The target is UPF0235 protein J4207_02710 from the DPANN group, possibly a single domain of it.

Target sequence: MNLPIKNNILEVKVVPNASKTENVSIENNIVKVRIAAPPDKNKANVELLKFLKKEFGLKFKIKSGATSREKVLELVSE

Starting nanobody (VHH) sequence: EVQLVESGGGVVQPGGSLRLSCVASRITVSLIIMAWYRQTPGNQRDWLATILTNGKTNYADSVKGRFTVSRDNAKNTVYLQMNSLRPEDTALYYCRDLILGYWGQGTLVTVSS

In silico complex, binder last:
């Protein structure tokens, strides 16, 4: 599964309460990610960012949608 | 069709060094995010290192300080310099384009005394 990053931006849609954190599909350049965390916004956000770092070595910050299932992530070039 | 071709694998002694190459065709390596992974038998592929389009690099803790990812745009090639090799580094090594999702075929590295 690829990551359609454009101008350091990745758009994701989070599905919480999954048994396993995994990216599921891409539709219109939006990556659907199942998150093995409760729908608590802080826990799901932490798990999402941890997954992207572990699986791809990419560090993101949440640019918008911190309290939404639909999020805009910005790649940290640190 | 995009192709990634790894080379440079082989047998080395513990403490030795190798440099792996990943030559890309039909895709420009400076315009994508490239990464290295490795796989041992019976296990999933583990992420090792990533090089961003701006040249910034990130490493897994298990290889940080020993492995260096780099890019030569003129040769459309990404490298993995592996130093201070250990027997546990024995694996099949893959390069990967994270944007379009292509994988190379892998190159085998064996570290044995």
């Amino acid at each position: 599964m690829n990551l359609p990053i454009k101008n350091n931006i990745l758009e994701v849609k989070v599905v919480p309460n999954a048994s396993k954190t995994e990216n599921v599909s891409i539709e219109n350049n939006i990556v659907k990610v199942r998150i093995a965390a409760p729908p608590d916004k802080n826990k799901a956000n932490v798990e999402l960012l941890k997954f992207l770092k572990k699986e791809f070595g990419l560090k993101f910050k949440i640019k918008s949608g911190a309290t939404s299932r639909e999020k805009v992530l910005e790649l940290v070039s640190e | 069709e995009v192709q990634l071709v790894e080379s440079g694998g082989g047998v080395v002694q513990p403490g030795g060094s190798l440099r792996l190459s990943c030559v890309a065709s039909r895709i420009t390596v400076s315009l994508i995010i490239m990464a290295w992974y490795r796989q041992t038998p019976g296990n999933q592929r583990d992420w090792l290192a990533t090089i961003l389009t701006n040249g910034k690099t990130n490493y897994a803790d298990s290889v940080k300080g020993r492995f260096t990812v780099s890019r030569d745009n003129a040769k459309n090639t990404v490298y993995l310099q592996m130093n201070s090799l250990r027997p546990e580094d024995t694996a099949l090594y893959y390069c990967r384009d994270l944007i379009l999702g292509y994988w190379g075929q892998g190159t085998l590295v064996t570290v044995s005394s």

All structures and changes in binding described here are computed predictions, and none has been confirmed by measurement.

## Mutant 1: L98R

The predicted effect of L98R, in the nanobody's CDR3, is a large impairment. Leucine rests against target F56 and L58, and its backbone hydrogen-bonds to that of target L3. With arginine, no reliable binding pose emerges, plausibly because a long, charged side chain is costly to bury between nonpolar groups. The starting sequence remains the working design.

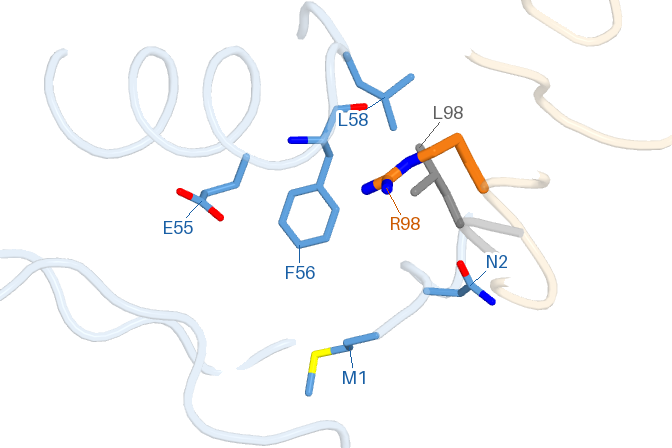
L98R beside target M1, N2, E55, F56 and L58, with the old side chain gray, the new one orange and target residues blue. Dashes in these pictures mark polar contacts in a single prediction; the discussion ignores those that don't recur across predictions.

## Mutant 2: G101A

As modelled, G101A is a loss for binding. This CDR3 glycine only grazes target N2, whereas alanine lies against both M1 and N2. The added contact does not explain the loss; the loop may need a backbone shape that glycine adopts more easily. G101 stays.

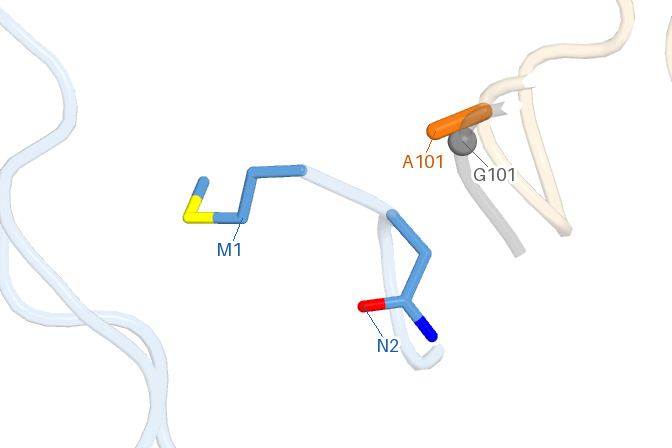
G101A with target M1 and N2.

## Mutant 3: N58Q

In short, the prediction for N58Q is far worse. The CDR2 asparagine hydrogen-bonds to the backbone of target G57, while the glutamine mutant cannot be placed on the target with confidence. Glutamine offers the same amide one methylene farther out, which suggests that this bond depends on exact reach. N58 is retained.

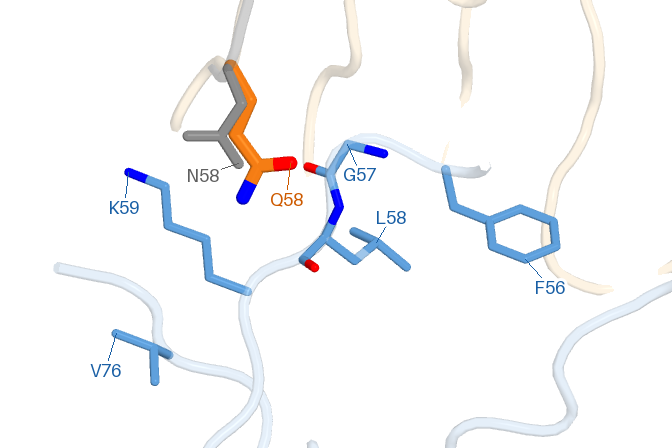
N58Q laid onto the earlier design's pose, with target F56, G57, L58, K59 and V76.

## Mutant 4: L52F+L98F

L52F+L98F brings a severe predicted impairment. In the working design, L52 of CDR2 touches target L75, and L98 of CDR3 meets target F56 and L58. With two phenylalanines the pose becomes uncertain. Both sites stay hydrophobic, so size or shape is the likelier problem, although neither edit can be blamed alone. Both are dropped.

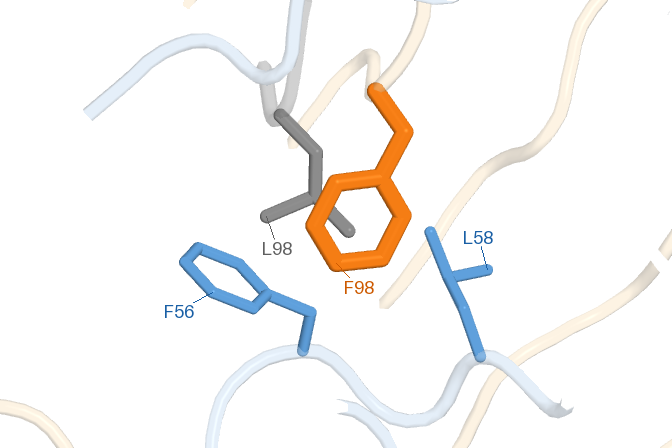
The L98F edit with target F56 and L58.

## Mutant 5: L98Y

By the computed result, L98Y is a heavy loss for binding. Leucine's fit against target F56 and L58, with its backbone bond to L3, gives way to a complex with no dependable arrangement. Taken with the arginine result, this suggests that the space suits a compact, nonpolar side chain. The working design is unchanged.

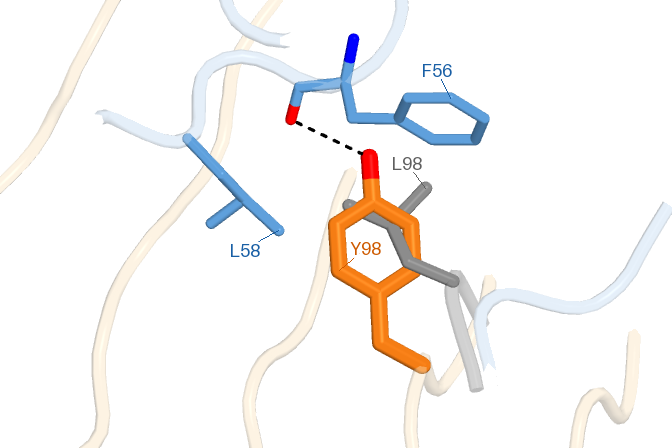
L98Y with target F56 and L58.

## Mutant 6: L98I+I99Q

In a word, the prediction for L98I+I99Q is better. Binder I98 keeps the backbone bond to target L3, and its side chain meets L3 and F56 where leucine met F56 and L58. Binder Q99 keeps the backbone bond to target N2 and trades isoleucine's packing against target I5 for a hydrogen bond to that residue's backbone.

The reshaped packing, the added polar bond or both may account for the gain. This mutant becomes the working design.

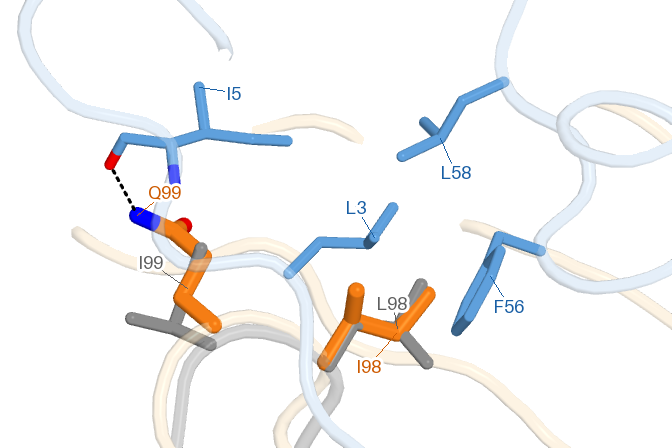
L98I+I99Q with target L3, I5, F56 and L58.

## Mutant 7: K56N

K56N is predicted to be a wash. In the working design, this CDR2 lysine only brushes target S77 and E78; asparagine forms a hydrogen bond to the S77 backbone. A bond so near the end of the target chain may do little more than replace one to water. The edit is not carried forward.

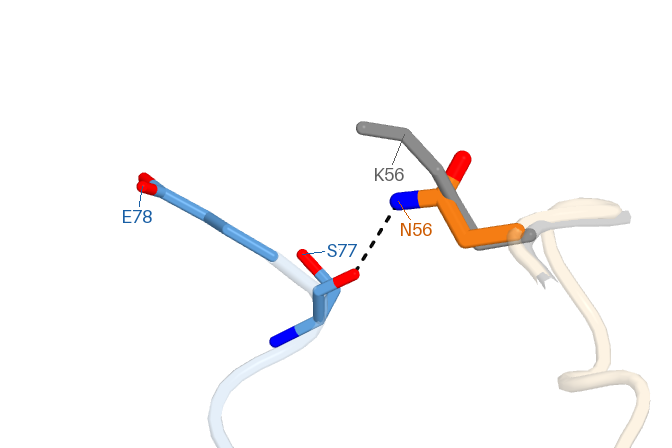
K56N with target S77 and E78.

## Mutant 8: I33W+I98M

As modelled, I33W+I98M is a major loss for binding. Beforehand, I33 of CDR1 leans on target L58, and binder I98 sits against target L3 and F56. Afterward, no convincing pose is found. Tryptophan may crowd the interface, or flexible methionine may fit less snugly than isoleucine, but the effects cannot be separated. Both isoleucines stay.

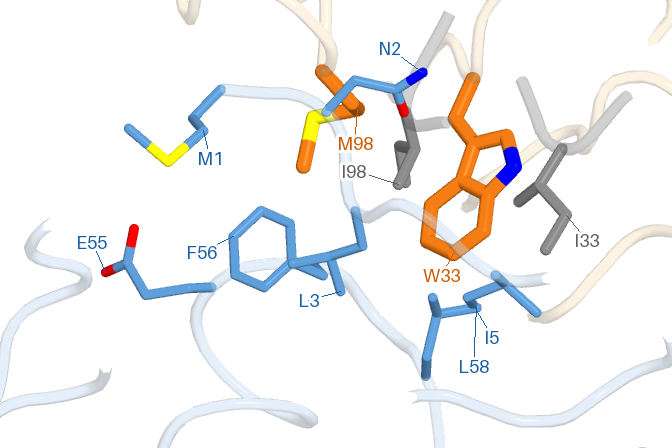
I33W+I98M with target M1, N2, L3, I5, E55, F56 and L58.

## Mutant 9: I33T+L100I

The computed verdict on I33T+L100I is far worse. Threonine at binder position 33 loses most of isoleucine's contact with target L58, while position 100 in CDR3 skims target N2 with either residue. Lost hydrophobic packing at 33 is the more visible explanation, though a β-branched residue at 100 could also disturb the loop. Neither edit is kept.

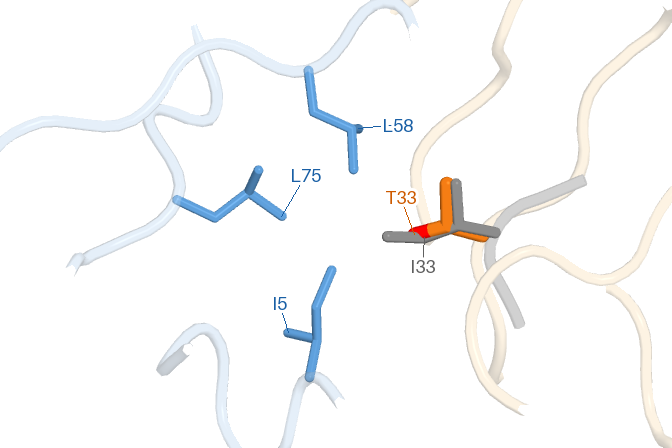
The I33T edit with target I5, L58 and L75.

## Mutant 10: I98Y+G101R

The expected effect of I98Y+G101R is a large impairment. Binder I98 normally lies against target L3 and F56, and G101 sits at the fringe of target N2. The mutant has no trustworthy pose. Tyrosine at 98 is already unfavorable alone in the starting sequence and may suffice here, so arginine's share is unknown. The pair is discarded.

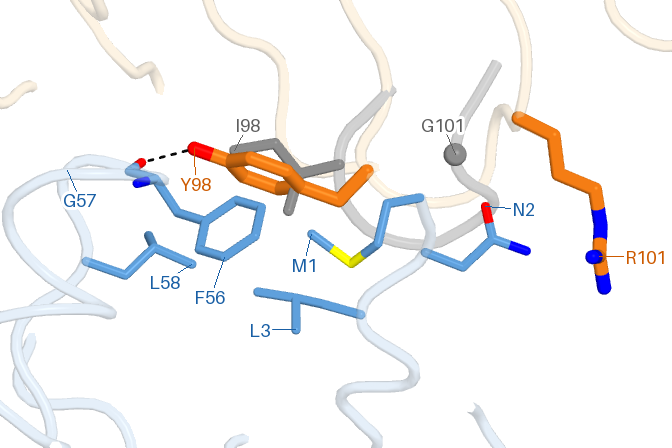
I98Y+G101R with target M1, N2, L3, F56, G57 and L58.

## Mutant 11: L52N

According to the prediction, L52N is a loss for binding. In the current working design, L52 rests on target S77; asparagine makes only a glancing contact with target L75. The polar amide probably covers this surface less well than leucine, and it gains no hydrogen bond to the target in return. L52 stays.

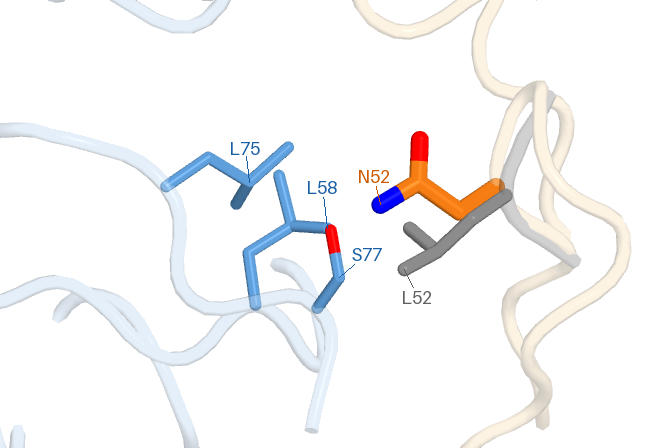
L52N with target L58, L75 and S77.

## Mutant 12: L100Y

In a word, the prediction for L100Y is neutral. Leucine and tyrosine alike make only marginal contact with target N2. The side chain seems to lie mostly outside the interface, where a ring can be accommodated but adds little. The working design keeps L100.

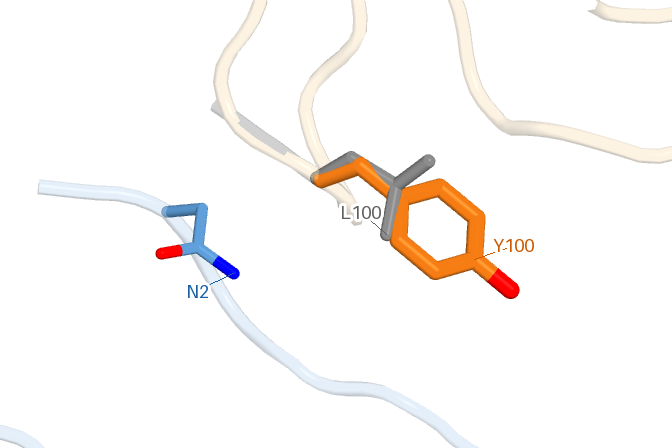
L100Y with target N2.

## Mutant 13: L52S+L100S

L52S+L100S brings a predicted impairment. Binder position 52 gives up its packing against target S77 and just reaches target L58, while position 100 remains at the edge of target N2. A new contact between binder T50 and target G57 does not compensate. The result resembles L52N and fits a need for nonpolar bulk at 52, though L100S may contribute. Both edits are dropped.

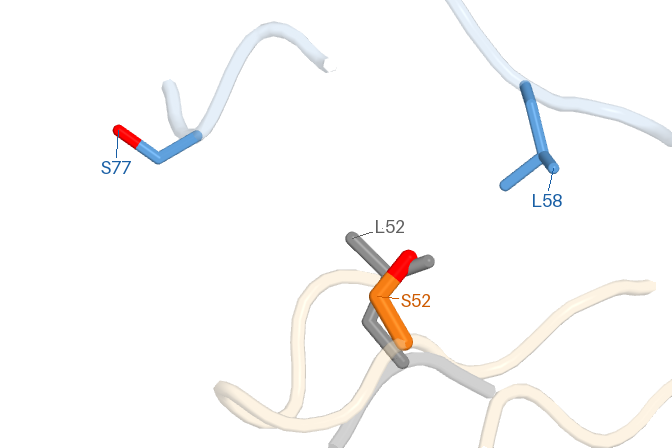
The L52S edit with target L58 and S77.

## Mutant 14: T50L+Q99F

As computed, T50L+Q99F is a steep loss for binding. T50 of CDR2 hydrogen-bonds to the backbone of target F56, and binder Q99 to that of target I5. Neither replacement side chain can make such a bond, and the mutant has no well-defined pose. Either edit might leave a target backbone group covered but without a partner. T50 and Q99 remain.

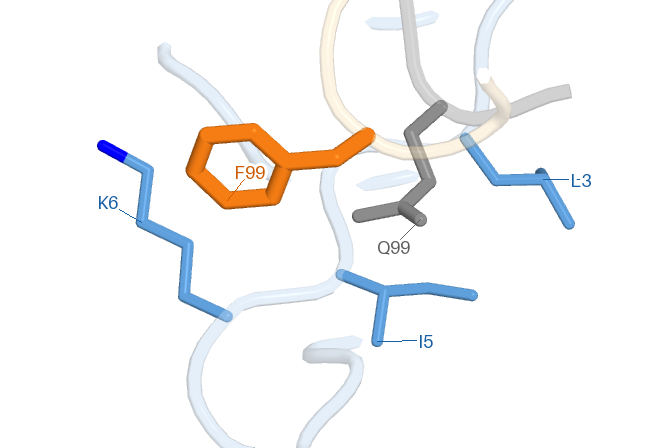
The Q99F edit with target L3, I5 and K6.

## Mutant 15: G101L

Put simply, the prediction for G101L is worse. Leucine settles against target M1 and N2, where glycine scarcely reaches N2, and binder I98 shifts its packing from target L3 to L58. As with alanine, more contact accompanies a poorer result, which strengthens the inference that the loop benefits from glycine's conformational freedom. G101 is retained.

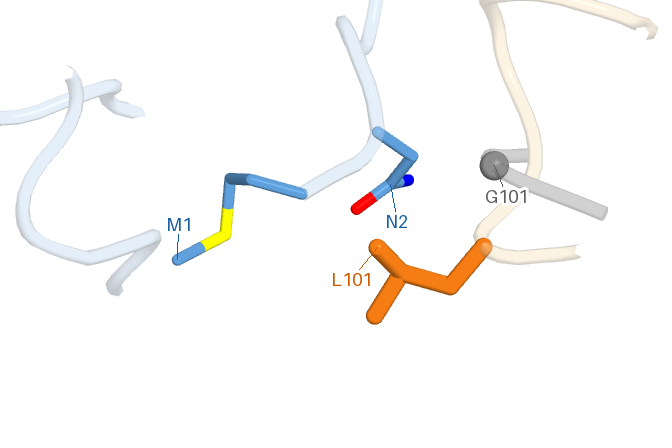
G101L with target M1 and N2.

## Mutant 16: R96F

The predicted effect of R96F is an improvement. This CDR3 arginine hydrogen-bonds to the backbone of target M1; phenylalanine gives up that bond and lies against target N2. Meanwhile, target L58 loses its contact with binder I33 and gains one with I98. A rigid, uncharged ring may be cheaper to hold at the interface than a flexible, well-hydrated arginine. R96F joins L98I+I99Q in the working design.

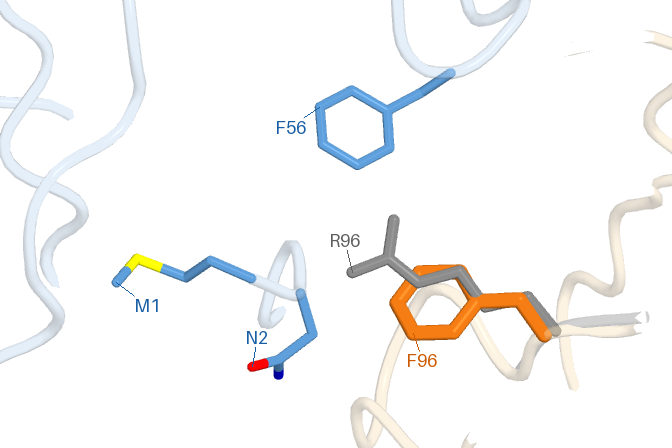
R96F with target M1, N2 and F56.

## Mutant 17: F96L

As modelled, F96L is a loss for binding. Phenylalanine reaches target N2, but leucine makes no lasting contact with the target, and new packing between binder K56 and target E78 does not make up the difference. Hydrophobicity alone seems insufficient at 96; the ring's reach or flat face probably matters. F96 stays.

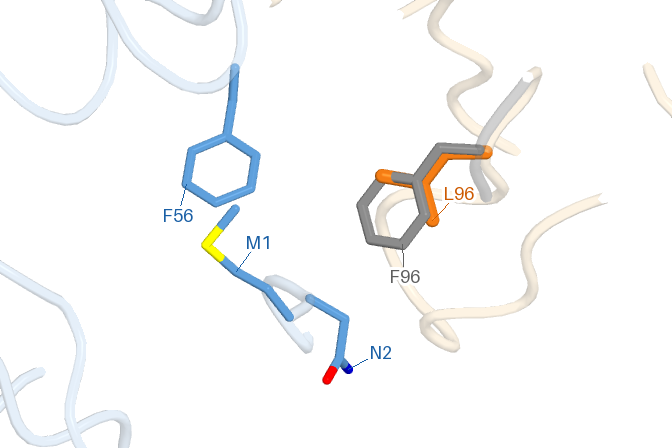
F96L with target M1, N2 and F56.

## Mutant 18: L52W+K56N

The computed verdict on L52W+K56N is far worse. In the working design, L52 now fits against target L58 and S77, while binder K56 lightly touches target V76, S77 and E78. The mutant cannot be positioned reliably. Since K56N alone is about neutral in an earlier working design, the bulk of tryptophan is the likelier cause. Neither edit is adopted.

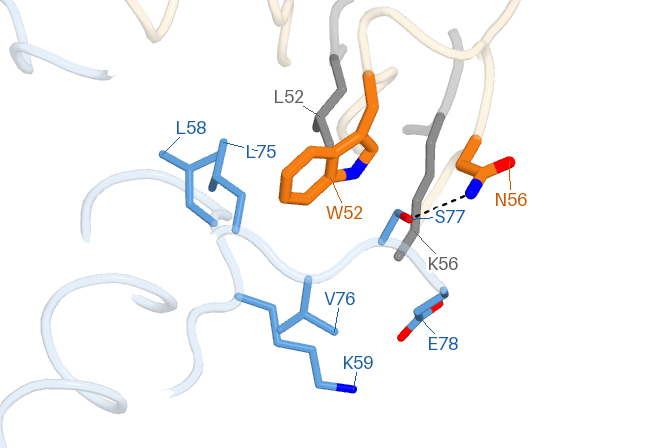
L52W+K56N with target L58, K59, L75, V76, S77 and E78.

## The resulting design

The best design overall is mutant 16, which carries R96F+L98I+I99Q. It is predicted to bind far better than the starting nanobody, and its interface is modelled with confidence.

Final sequence: EVQLVESGGGVVQPGGSLRLSCVASRITVSLIIMAWYRQTPGNQRDWLATILTNGKTNYADSVKGRFTVSRDNAKNTVYLQMNSLRPEDTALYYCFDIQLGYWGQGTLVTVSS

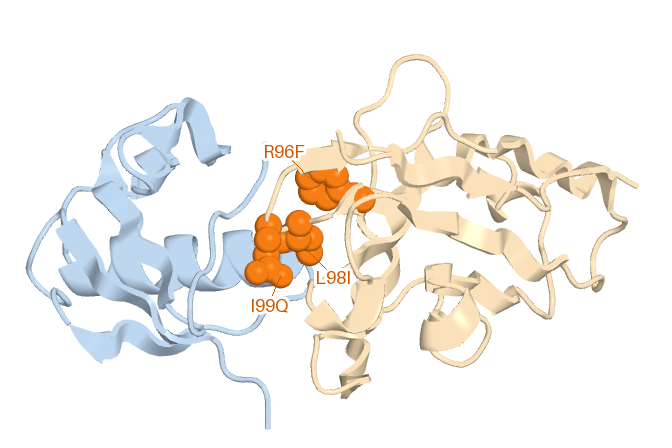
The whole final complex, with the target pale blue, the binder pale orange and the side chains of R96F+L98I+I99Q as orange spheres.

## What the target wants from a binder

The predictions favor a CDR3 that follows the target's N-terminal segment, with the backbones of binder positions 98 and 99 bonded to target L3 and N2. Position 98 suits a compact, branched aliphatic residue among target L3, F56 and L58. Isoleucine there is favored together with glutamine at 99, which bonds to the backbone of target I5. At binder position 96, phenylalanine against target N2 fares better than arginine or leucine.

A second set of hydrogen bonds engages the target's backbone at the end of a helix: binder Y37 with target E55, W47 and T50 with target F56, and N58 with target G57. The framework residues Y37 and W47 are untested, but the predictions favor asparagine over glutamine at 58 and, less directly, a small polar residue at 50. Nearby, they favor leucine at binder position 52, against target L58 and S77, while binder N54 adds a bond to the S77 backbone. Binder I33 also seems worth keeping, though the evidence comes only from paired edits made before it loses its packing against target L58.

The predictions disfavor arginine or aromatic residues at binder position 98, small polar residues and probably large rings at 52, and replacement of G101. Binder positions 56 and 100 tolerate the single edits tried, with no predicted gain.